Client: My target is a DUF2442 domain-containing protein from Hymenobacter qilianensis, possibly just one domain of it. The site spans several strands and adjoining loops, and the binder is a 79-residue minibinder.

Target: MATITKVTVSLTMLNVFLSDNTVKPFFYTQPLATFLYTATPQQRENWDIQDKGRAVVWPDLGQSLGSSS

Starting binder: SEEEKEEFKQKIAEELMEEVARLVGSGLSDREIRRRIRNFIREKLRGAREVGLTDEEIEVFREDLLQAAREYVEFLKAQ

Folding the sequences together gives this model.
Amino acid sequence: MATITKVTVSLTMLNVFLSDNTVKPFFYTQPLATFLYTATPQQRENWDIQDKGRAVVWPDLGQSLGSSS
Amino acid sequence: SEEEKEEFKQKIAEELMEEVARLVGSGLSDREIRRRIRNFIREKLRGAREVGLTDEEIEVFREDLLQAAREYVEFLKAQ
Repeated sequence: MATITKVTVSLTMLNVFLSDNTVKPFFYTQPLATFLYTATPQQRENWDIQDKGRAVVWPDLGQSLGSSS
Repeated sequence: SEEEKEEFKQKIAEELMEEVARLVGSGLSDREIRRRIRNFIREKLRGAREVGLTDEEIEVFREDLLQAAREYVEFLKAQ
């Protein structure tokens, strides 16, 4: 079961890096990442890995993504 | 439509990540990997205007793809 090791944020997309050495891109206009659409660059970069890689959270936005996606 | 643009961008981003993984495992030099990534992105973006991306949207996306590829190369090398 793949877990999240880190994310990177760019101008248009979130890249979720996984423990199986793959990466999943999510554009900010997509439902899973839409909460990042109106966020500032600083807010987008303020993320933290939680639950042993089962989630990534953005405390400033009160949002999270799970690794099961 | 916005849906068509998103599908186009998603497909390219996914294909790029697969290509980066292939290139990093191939024994090529870092310089050659970067050259191949740049060329791959250029070729994949040839259809961008046809799905409705503006020149500005294409340039932003190109830069994001280049950065994502560099980050993924570094991630793979750290493993």

Consultant: Every structure and binding effect here is a model's prediction, with no measurement behind it. Binder helix 1 lies along the target from V23 to Q30, while helix 3 reaches the target's S10 to T12 loop and its strand residues T8, F17 and N21.

Client: Binder L65, in helix 3, grazes target M13, and the terminal Q79 rests on target N21. Does L65->K/Q79->L make a better or a worse binder?

Consultant: A worse one, by prediction. The binder sits differently, with L79 against target I4 and K65 lacking a stable partner. Either mutation could drive that move.

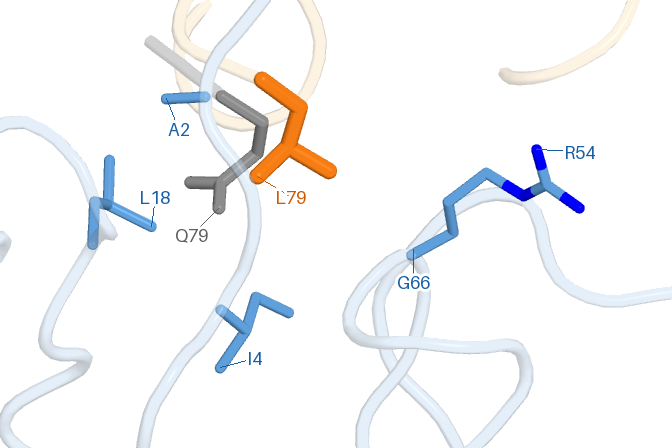
Q79->L near target I4 and L18, with the old binder laid onto the new pose (old side chain gray, new orange, target blue). These views use one predicted model apiece and draw its polar contacts as dashes; the text follows the consensus of the predictions, so the two can differ.

Client: Binder M17, in helix 1, touches target V23, and F61, in helix 3, touches target F27. What is the expected effect of M17->A/F61->H?

Consultant: It is expected to diminish binding greatly. No reliable pose emerges, probably because two hydrophobic contacts are weakened together.

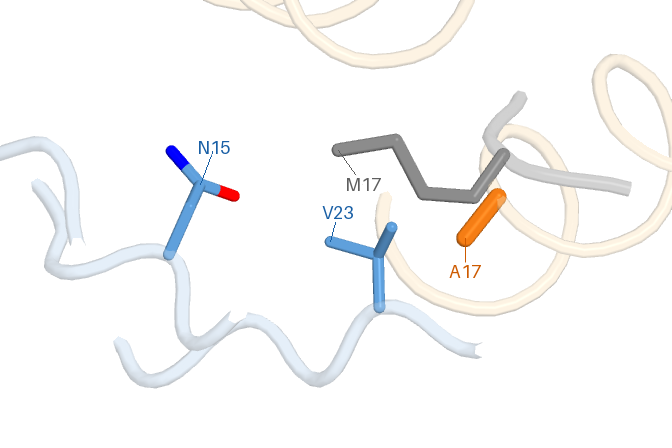
M17->A beside target N15 and V23.

Client: Is M17->Q alone, at that contact with target V23, worse than the best design so far?

Consultant: Yes, predicted worse. Q17 still touches target V23 and hydrogen-bonds to its backbone, but the binder loses some packing on target F27 and T22. This spot seems to prefer a nonpolar side chain.

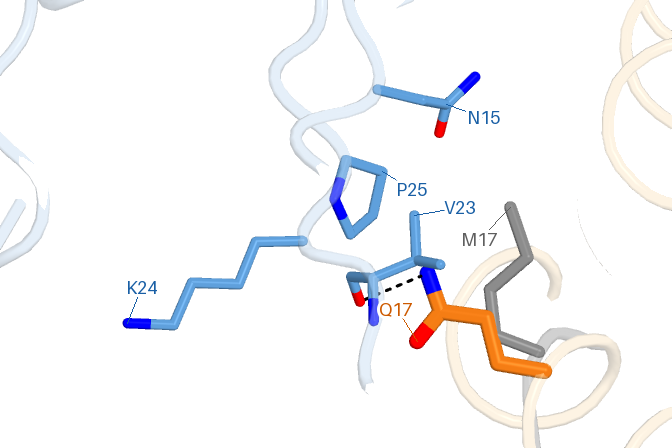
M17->Q with target V23, K24 and P25.

Client: Binder E6, in helix 1, hydrogen-bonds to target T29, and L76, in helix 3, meets target N21. Is E6->M/L76->N better or worse?

Consultant: Far worse in the model, with no dependable placement. Methionine cannot replace that hydrogen bond and asparagine offers less nonpolar surface, so either may contribute.

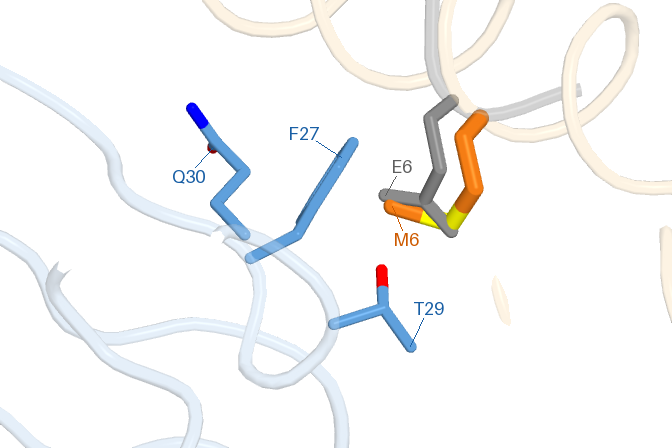
E6->M near target F27, T29 and Q30.

Client: Binder K9, in helix 1, lies against target F27, while L76 and Q79 touch target N21. What should I expect from K9->E/L76->I/Q79->D?

Consultant: Weaker predicted binding. E9 stays on target F27 and D79 hydrogen-bonds to target N21, which I76 hardly reaches. Binder Q10 loses its bond to target Q30, and A13 its contact with target F27, perhaps outweighing packing gained elsewhere.

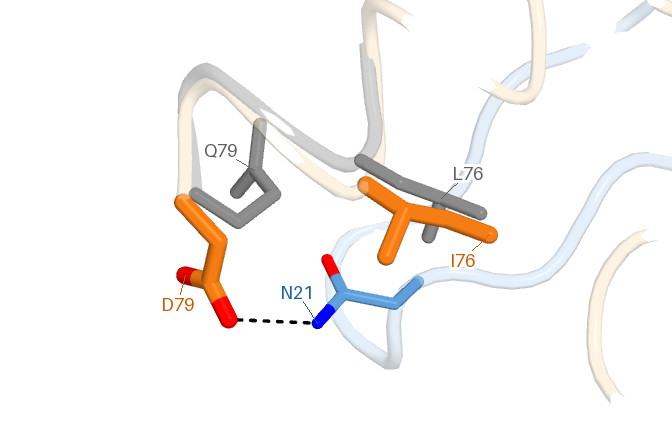
L76->I/Q79->D around target N21.

Client: Binder E14, in helix 1, just brushes target P25. Is the E14->W mutant worse?

Consultant: No, they are predicted to be comparable. Tryptophan lies against target K24 and P25, but the added contact brings no clear benefit, so the starting design stays.

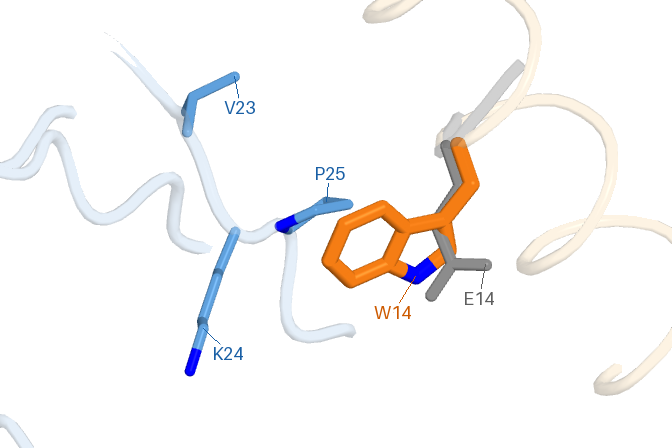
E14->W beside target V23, K24 and P25.

Client: Binder A13, in helix 1, nestles against target P25 and F27, and L65 skims target M13. Does A13->G/L65->I help or hurt?

Consultant: It is predicted to hurt badly, leaving no convincing pose. Glycine removes a packing methyl group, and both new residues favor helices less, which may explain it.

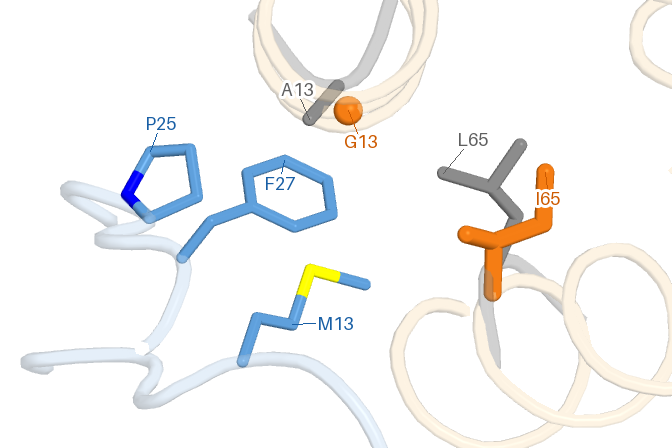
A13->G/L65->I with target M13, P25 and F27.

Client: In binder helix 3, E71 hydrogen-bonds to target T8. Y72 covers target F17, T22 and V23 and bonds to the backbone of target N21. What is the expected effect of E71->L/Y72->Q?

Consultant: Binding is expected to fall sharply, and the pose is uncertain. Losing the broad aromatic ring is a plausible cause, though the bond to target T8 goes too.

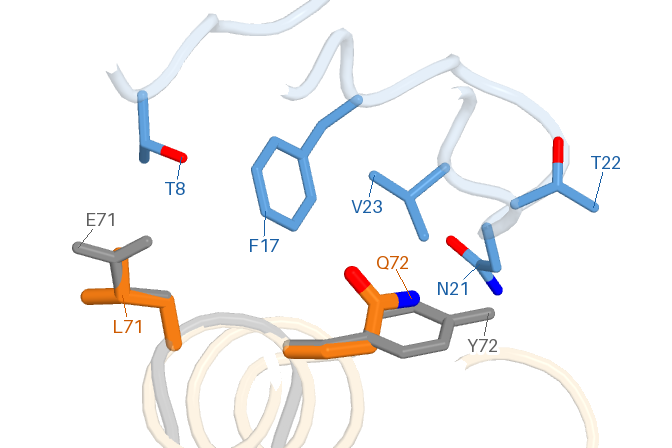
E71->L/Y72->Q laid onto the earlier pose, near target T8, F17, N21 and V23.

Client: Binder A21, in helix 1, has no consistent target contact. Is A21->R/E71->D, which also alters the partner of target T8, worse?

Consultant: No, it's predicted better and becomes the best design so far. R21 lightly touches target D20, N21 and T22, while D71 keeps the bond and packing with T8. Attraction between arginine and target D20 may help, but neither mutation is isolated.

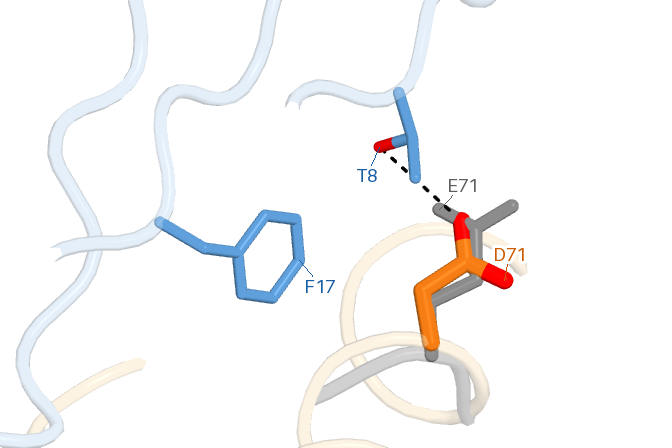
E71->D beside target T8 and F17.

Client: Binder V60, in helix 3, contacts target L11, with K9 on target F27 and Q79 on target N21. Is K9->F/V60->N/Q79->Y better or worse?

Consultant: Far worse, as modelled. F9 and N60 keep their partners, Y79 scarcely meets target N21, and binder Q10 leaves target F27. Polar asparagine against leucine may be part of the cost.

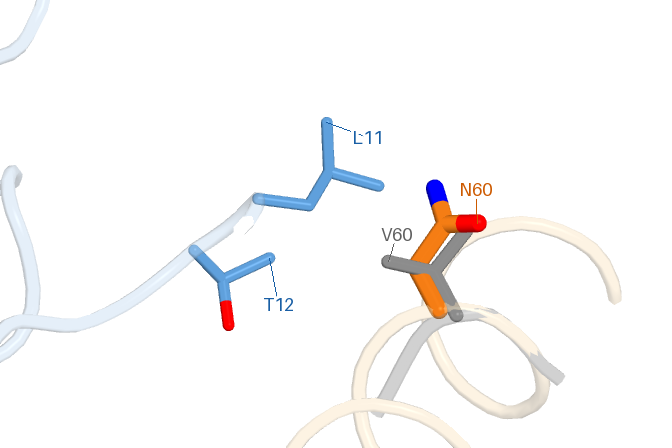
V60->N near target L11 and T12.

Client: Binder D64, in helix 3, hydrogen-bonds to target S10 and T12 and the backbone of L11 and T12. With D71 on target T8 and Y72 over target F17, what should D64->Y/D71->M/Y72->M do?

Consultant: It is expected to diminish binding severely. No trustworthy pose remains. Tyrosine probably cannot mimic a compact carboxylate gathering the loop's hydrogen bonds, although the methionines also remove bonding groups.

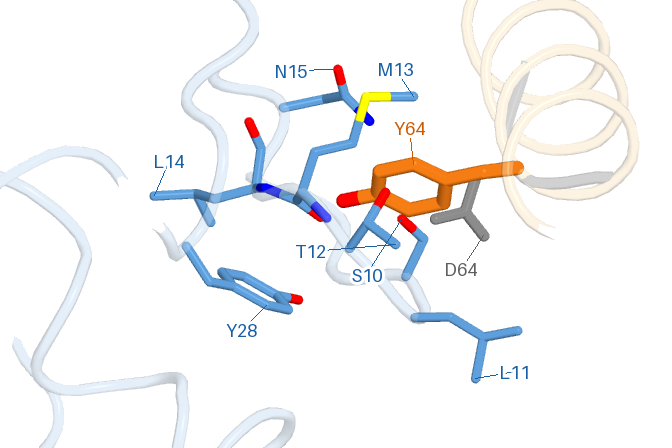
D64->Y laid onto the earlier pose, by target S10, L11, T12 and M13.

Client: In binder helix 1, E2 has no lasting contact and M17 touches target V23. Is E2->Q/M17->F worse than the best design so far?

Consultant: No, it's computed to be better, and both mutations carry forward. Binder F17 spans target V23 and P25, while Q2 only grazes target T29. The ring's wider nonpolar coverage is a plausible reason, but their shares are unknown.

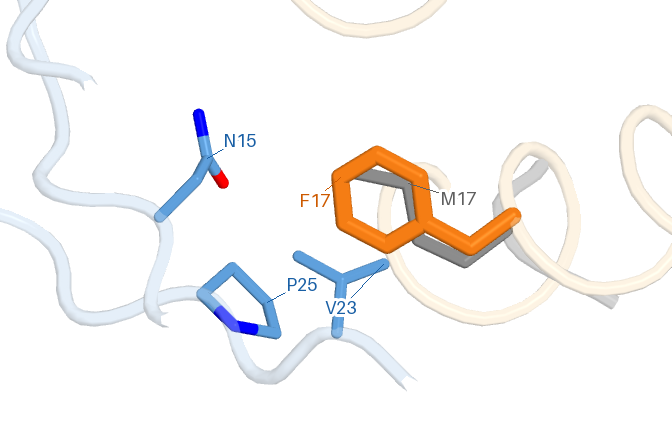
M17->F with target N15, V23 and P25.

Client: Binder F75, in helix 3, rests on target K6, F17 and N21. Does F75->M make a better or a worse binder?

Consultant: A far worse one, by prediction. Methionine retains target F17 and N21 but loses K6. A flexible chain apparently cannot replace a flat ring against the target's phenylalanine.

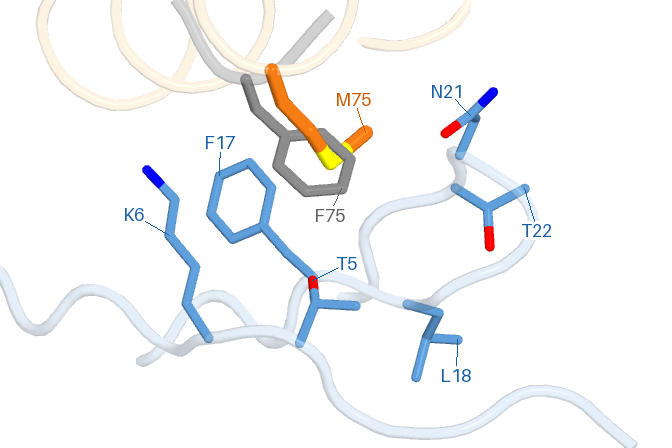
F75->M among target K6, F17 and N21.

Client: What about F17->W/F75->W, changing that same ring and the binder ring on target V23 and P25?

Consultant: Expect much weaker binding. W17 touches target M13 and V23 but leaves P25. W75 keeps its partners, yet other binder contacts with target Q30, T8 and N21 are lost or exchanged. The larger rings may disturb the fit.

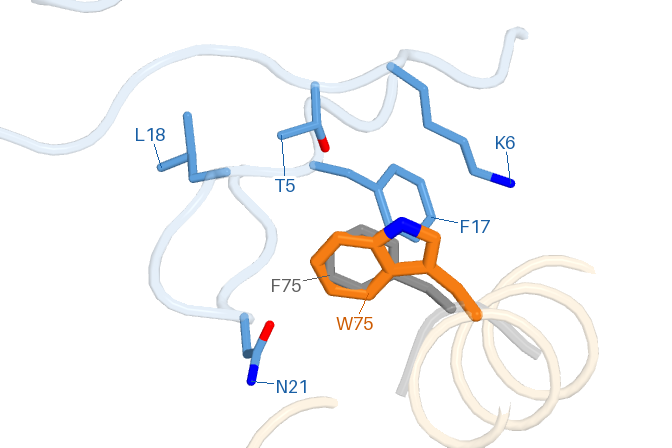
F75->W among target K6, F17 and N21.

Client: Is K9->W alone, where the binder's lysine lies on target F27, worse?

Consultant: Yes, worse in the model. Tryptophan touches the same residue, so the contacts don't explain the drop.

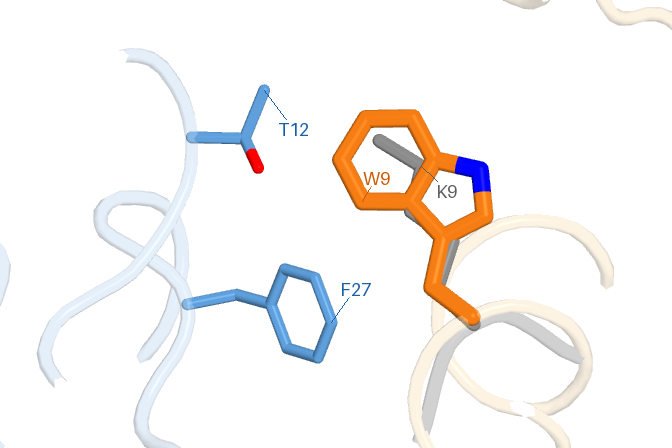
K9->W near target T12 and F27.

Client: Binder K9 meets target F27, D64 holds the target's S10 to T12 loop, and Y72 contacts target F17, V23 and N21. Is K9->I/D64->E/Y72->E better or worse?

Consultant: Predicted worse. The pose shifts: I9 adds target M13, E64 keeps the loop bonds, and E72 touches target F17 and forms a salt bridge with target K6. Lost packing, including binder F17 on target P25 and V60 on target L11, may outweigh those gains.

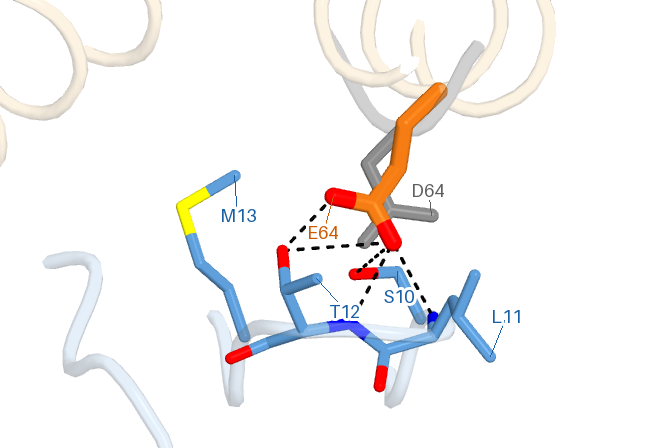
D64->E beside target S10, L11 and T12.

Client: Binder E6 hydrogen-bonds to target T29. What is the expected effect of E6->N?

Consultant: It is expected to enhance binding, and it is kept. N6 bonds to both the side chain and backbone of target T29 and sits against T29 and Q30. Binder Q2 now bonds to T29 too, though helix 3 loses some packing. A short amide that both donates and accepts hydrogen bonds seems to suit this loop.

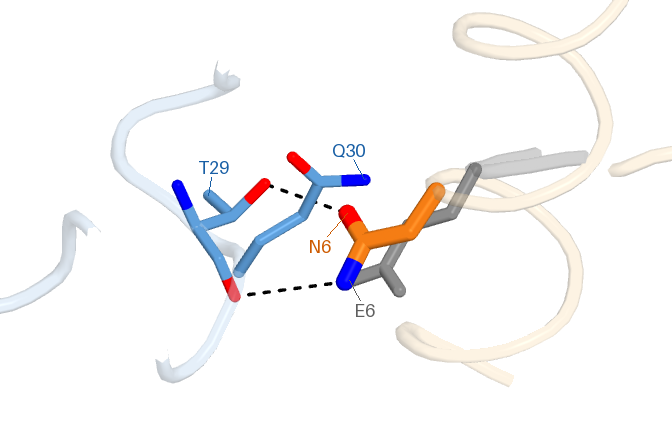
E6->N with target T29 and Q30.

Client: Binder Q10, in helix 1, touches target F27 and bonds to target Q30. V60 meets target L11, and F61 target F27. Is Q10->S/V60->I/F61->L worse?

Consultant: No, it's predicted better, and all three stay. Binder S10 keeps the bond to target Q30, I60 and L61 keep their partners, and K9 gains a bond to target T29. Smaller residues around target F27 may let the helices settle, but no single mutation can be credited.

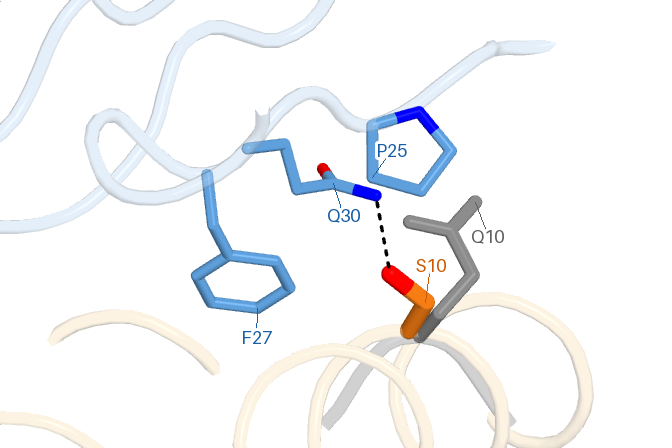
Q10->S near target P25, F27 and Q30.

Client: Which design is best overall?

Consultant: The one carrying E2->Q/E6->N/Q10->S/M17->F/A21->R/V60->I/F61->L/E71->D. It is predicted to bind far better than the start, with a confidently modelled interface.

Final binder: SQEEKNEFKSKIAEELFEEVRRLVGSGLSDREIRRRIRNFIREKLRGAREVGLTDEEIEILREDLLQAARDYVEFLKAQ

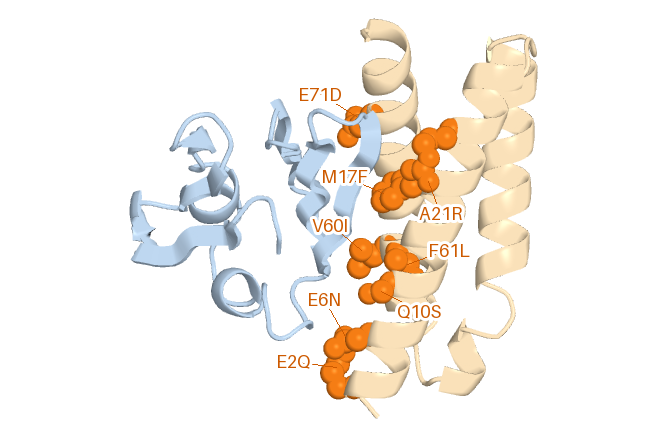
The final complex, with the target pale blue, the binder pale orange and the changed side chains as orange spheres.

Client: What does this target want from a binder?

Consultant: The predictions favor a nonpolar middle flanked by hydrogen bonds to two loops. On helix 1, that means small A13 against target P25 and F27, and phenylalanine at 17 across target V23 and P25. Polar Q2, N6, K9 and S10 engage target T29 and Q30, with asparagine at 6 the only gain shown by a lone mutation.

On helix 3, they favor aliphatic residues at 60 and 61 against target L11 and F27, aspartate at 64 for the target's S10 to T12 loop, and aromatic Y72 and F75 around target F17 and N21.

Single mutations argue against binder glutamine at 17, methionine at 75 and tryptophan at 9. Combined mutations suggest, less firmly, avoiding glycine at 13, a polar residue at 60, replacement of D64 or Y72, and paired tryptophans at 17 and 75. Extra bulk or a new polar bond does not by itself improve predicted binding.